Client: This site mixes aromatic rings and charged side chains across strands and loops. How does a helical minibinder cover the greasy parts while accommodating the polar ones?

The target is a chagasin domain protein of proteinase inhibitor family I42, from Francisella: MRKLLLMFVILPLFGYASMTQKDFKGVYADPIVLSEKQHTFNIDLPVDSTEGYKWFLVSPEYGYVNAISFKHDSIDVENSKWGGVDHFKFKTKPEFEDVPQKIVLRFECFQPFKKNVKPLVKKVVILSN

The starting binder is: DESIFNERYEAIAYFIRFLIEMPDNYDEAADLLGEMEEYGDKLSEEDPDSPEVKEFWRELDELVEEYEERRRAQ

Consultant: Each mutant makes one swap in the binder and is compared with the baseline, the best design so far. Structures and changes in binding are all predictions, not measurements.

Client: What about R8V? In helix 1, R8 rests on target F110 and hydrogen-bonds to the backbone of target Q111 and K114.

Consultant: Predicted binding is about unchanged, so the baseline stays. Valine keeps F110 but loses the hydrogen bonds, which may be dispensable or offset by new contacts elsewhere.

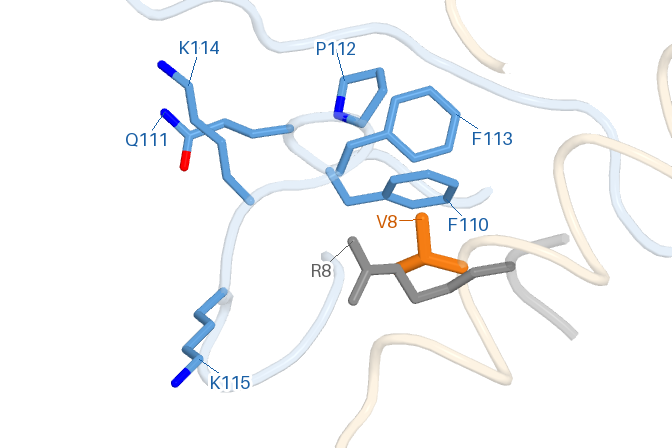
R8V beside target F110 through K115, with the old side chain gray, the new one orange and target residues blue. Dashes in these pictures mark polar contacts in a single prediction; the text goes by what most predictions agree on, which may be fewer bonds.

Client: And M36I? This helix 2 methionine lies against target F113.

Consultant: It is predicted to leave binding much the same, and M36 stays. The mutant's placement is uncertain, so its contacts offer no explanation.

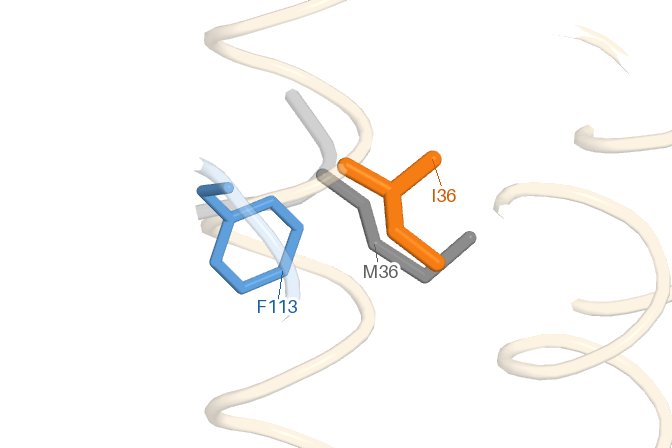
M36I with target F113.

Client: L32, also in helix 2, only grazes target K54. What does L32A do?

Consultant: It is predicted to impair binding. No reliable pose emerges, but leucine's bulk may support the binder's own helix packing.

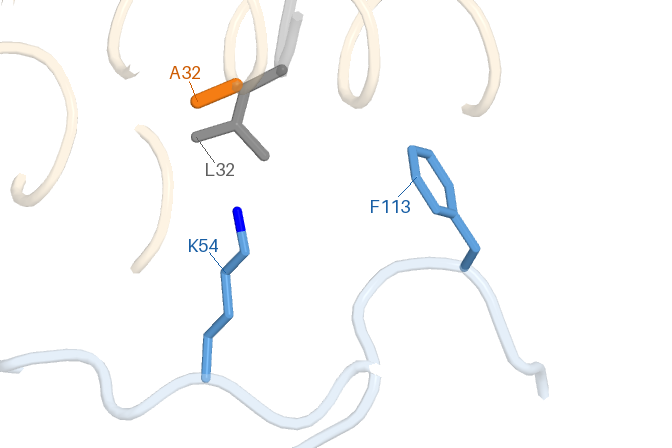
L32A with target K54 and F113.

Client: In helix 1, F15 meets the target strand residues F56 and F70. How does F15H fare?

Consultant: It is predicted to improve binding greatly and becomes the baseline. Histidine keeps both contacts and adds target F88. A smaller ring with polar nitrogens may fit better beside the strand backbone.

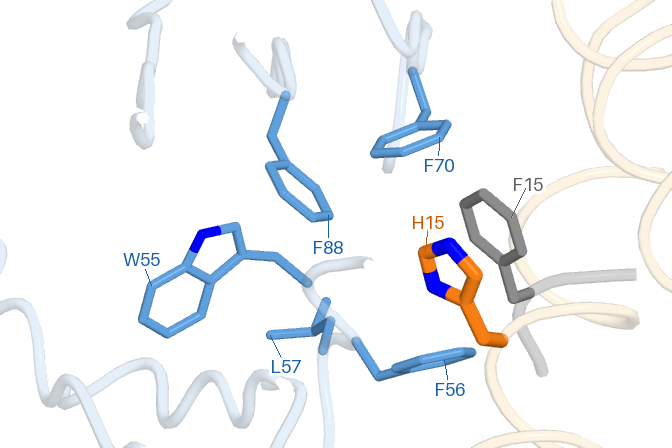
F15H among target W55, F56, L57, F70 and F88.

Client: What of E28D? In this baseline, helix 2's E28 forms a salt bridge with target K54 and touches target F70.

Consultant: The swap is predicted to improve binding and is carried forward. Aspartate loses the bridge and hardly reaches F70, while binder M22 gains target S69. The shorter acid may let the binder settle differently, though the contacts leave the gain unclear.

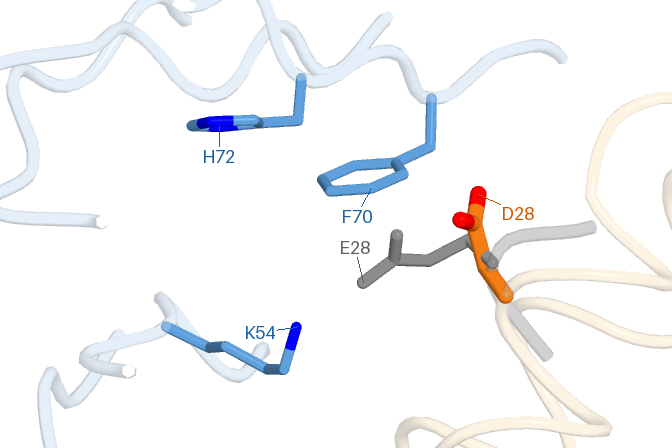
E28D near target K54, F70 and H72.

Client: E35, in helix 2, leans on target F113. What happens with E35R?

Consultant: The charge reversal is predicted to impair binding severely. Arginine still touches F113, but binder N25 and L32 lose contacts. A positive charge may be unwelcome near target K54.

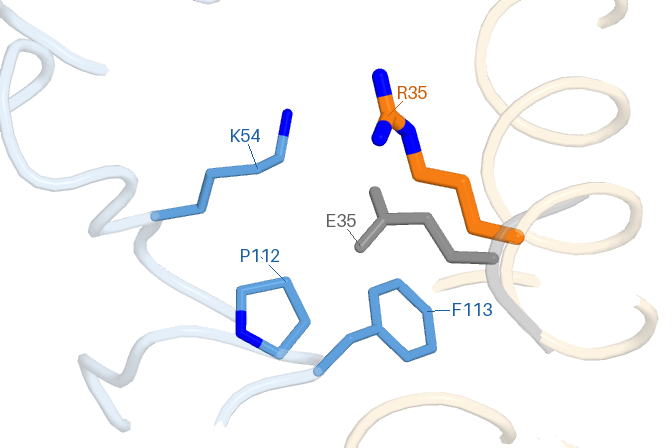
E35R with target K54, P112 and F113.

Client: Helix 1's E7 sits near another acid, target E108. What about E7D?

Consultant: That is predicted to impair binding. Aspartate makes no consistent target contact, so glutamate's reach may matter more than the repulsion.

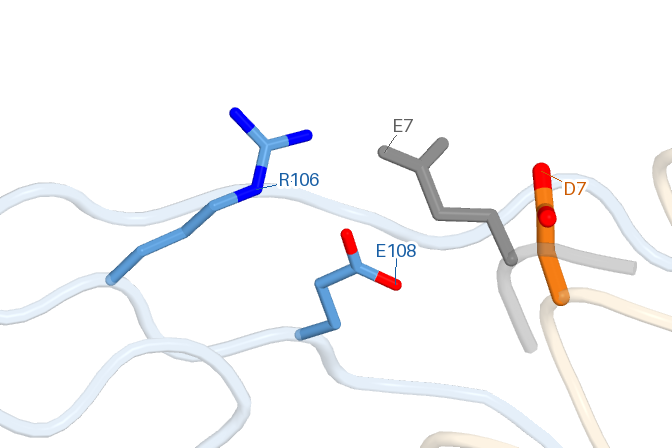
E7D near target R106 and E108.

Client: I12, in helix 1, nestles among target F56, F110, P112 and F113. How does I12M do?

Consultant: It is predicted to impair binding sharply. Methionine keeps three partners but loses F113. A flexible, unbranched chain probably fills this hollow less snugly.

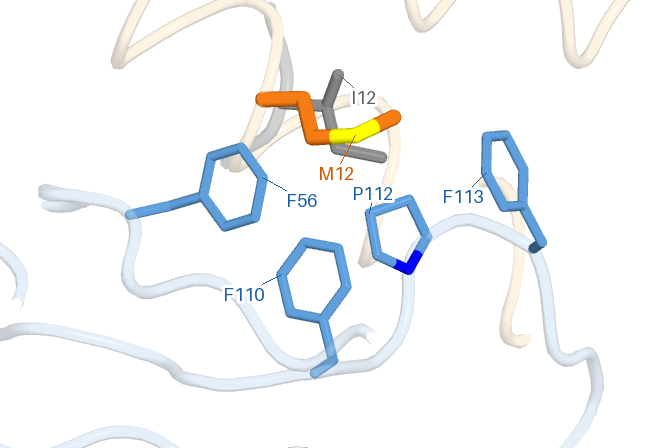
I12M among target F56, F110, P112 and F113.

Client: And I12W, against the same four partners?

Consultant: This too is predicted to impair binding heavily. Tryptophan retains only target F56 and P112, and the binder shifts, suggesting that the ring is too bulky.

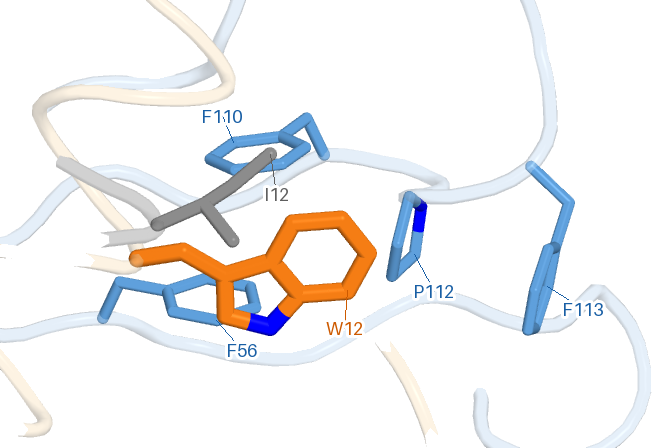
I12W with target F56, F110, P112 and F113.

Client: H15 now contacts target F56 and F88. What does H15I give?

Consultant: It is predicted to impair binding greatly. There is no dependable pose to inspect, but a branched aliphatic chain may be a poor substitute for a flat, polar ring.

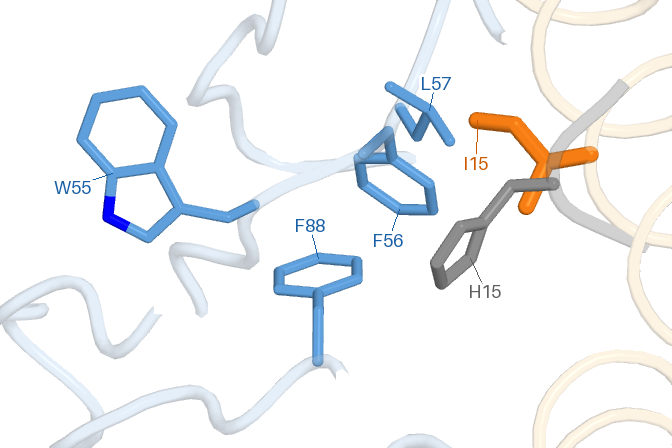
H15I near target W55, F56, L57 and F88.

Client: What about H15Y, replacing that same ring?

Consultant: Tyrosine is also predicted to impair binding severely, again without a trustworthy pose. Since phenylalanine also trails histidine, I infer that the ring needs to be small.

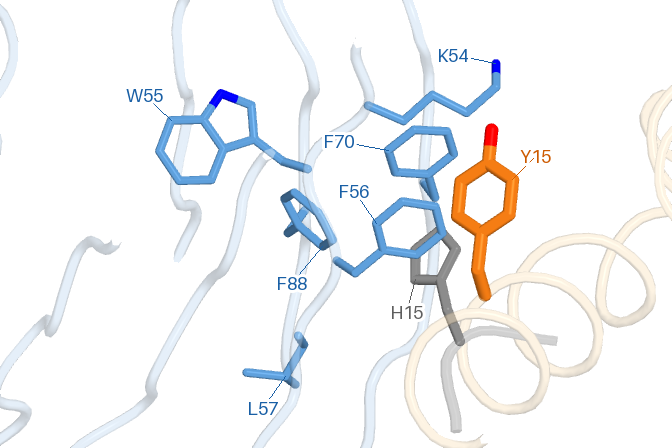
H15Y with target K54 through L57, F70 and F88.

Client: M36 still rests on target F113. How does M36L compare?

Consultant: It is predicted to impair binding by a wide margin. Leucine scarcely touches F113, and binder N25 loses its hydrogen bond to the backbone of target F70. Shape may matter, but the contacts don't explain why isoleucine seemed tolerated in the earlier baseline.

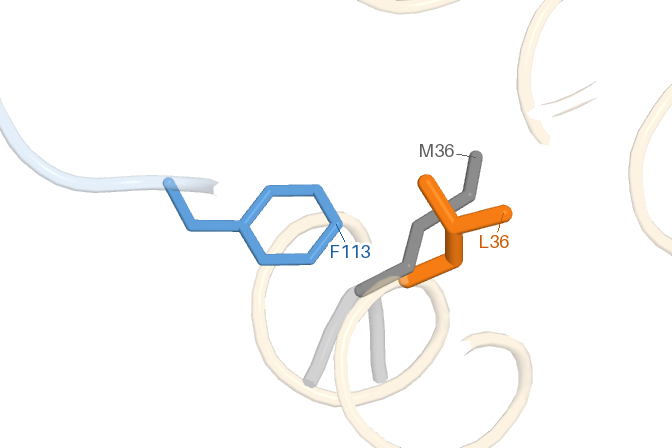
M36L beside target F113.

Client: What does I12V do to isoleucine's hold on target F56, F110, P112 and F113?

Consultant: It is predicted to impair binding, though less than methionine or tryptophan. Valine loses only P112 of the four. It probably has suitable branching but falls one carbon short.

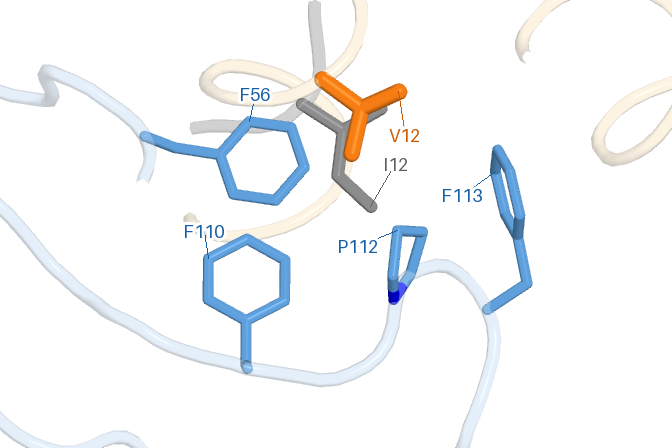
I12V amid target F56, F110, P112 and F113.

Client: L19, in helix 1, touches target F70. What about L19F?

Consultant: It is predicted to improve binding and joins the baseline. Phenylalanine keeps F70 and reaches target H72, so its broader face likely covers more of this aromatic patch.

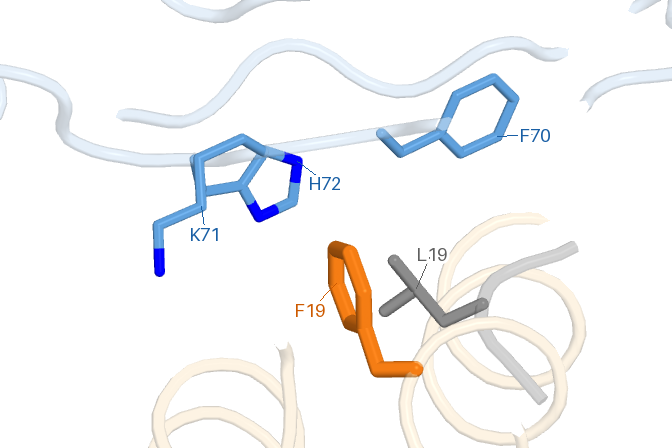
L19F beside target F70, K71 and H72.

Client: E35 now lies against target P112. How does E35G fare?

Consultant: It is predicted to impair binding strongly. Glycine barely meets target F113, and binder I12 loses that ring. Glycine may loosen the helix, and, like arginine, it removes an acid near target lysines.

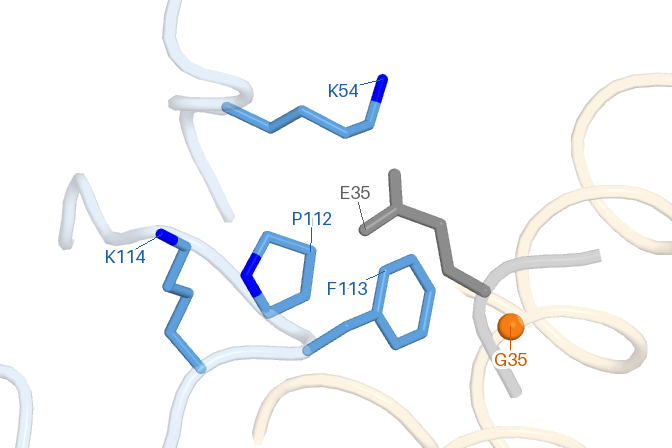
E35G with target K54, P112, F113 and K114.

Client: E7 now touches target V58 while remaining close to target E108. What about E7S?

Consultant: Serine is predicted to impair binding greatly. It holds no lasting contact, the binder shifts, and binder H15 loses a hydrogen bond to the backbone of target L57. As with aspartate, the side chain may simply be too short.

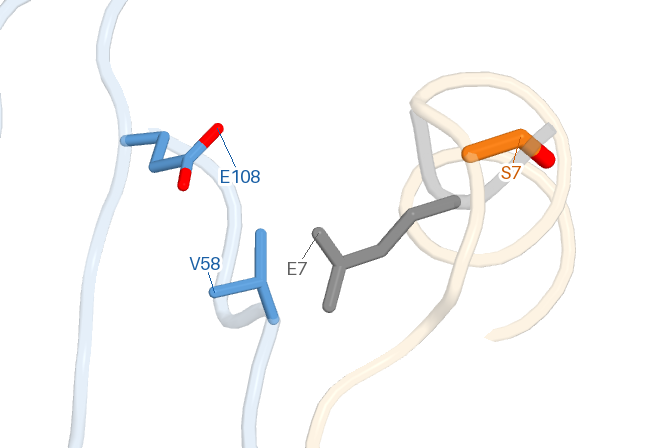
E7S near target V58 and E108.

Client: Which design comes out best overall?

Consultant: The one combining F15H, E28D and L19F, which is predicted to improve binding greatly over the start and has a confidently modelled interface.

Its sequence is: DESIFNERYEAIAYHIRFFIEMPDNYDDAADLLGEMEEYGDKLSEEDPDSPEVKEFWRELDELVEEYEERRRAQ

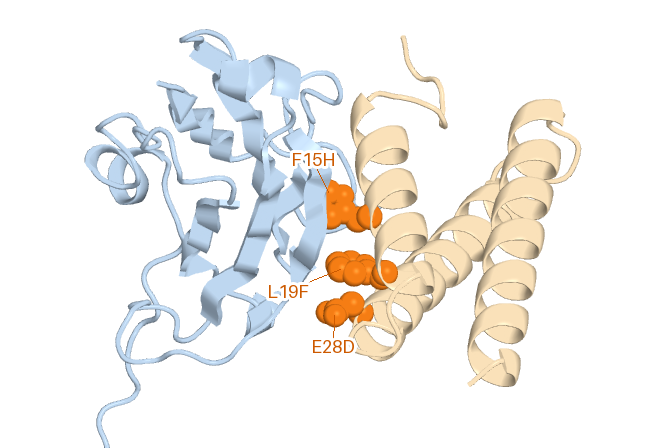
The whole final complex, with the target pale blue, the binder pale orange and side chains that differ from the start as orange spheres.

Client: So what does this target want from a binder?

Consultant: The predictions favor closely fitted side chains on helix 1. Position 12 wants isoleucine among target F56, F110, P112 and F113. Position 15 wants histidine's small ring, which in the final model touches target F56, L57 and F70 and hydrogen-bonds to the L57 backbone. Position 19 prefers phenylalanine against target F70 and H72, and position 7 a long glutamate reaching target V58.

On helix 2, they favor aspartate at 28, which ends up in a salt bridge with target K71, along with leucine at 32, glutamate at 35 and methionine at 36 against target F113.

They argue against resizing position 12, larger rings or isoleucine at 15, shortening 7 or 32, arginine or glycine at 35, and leucine at 36.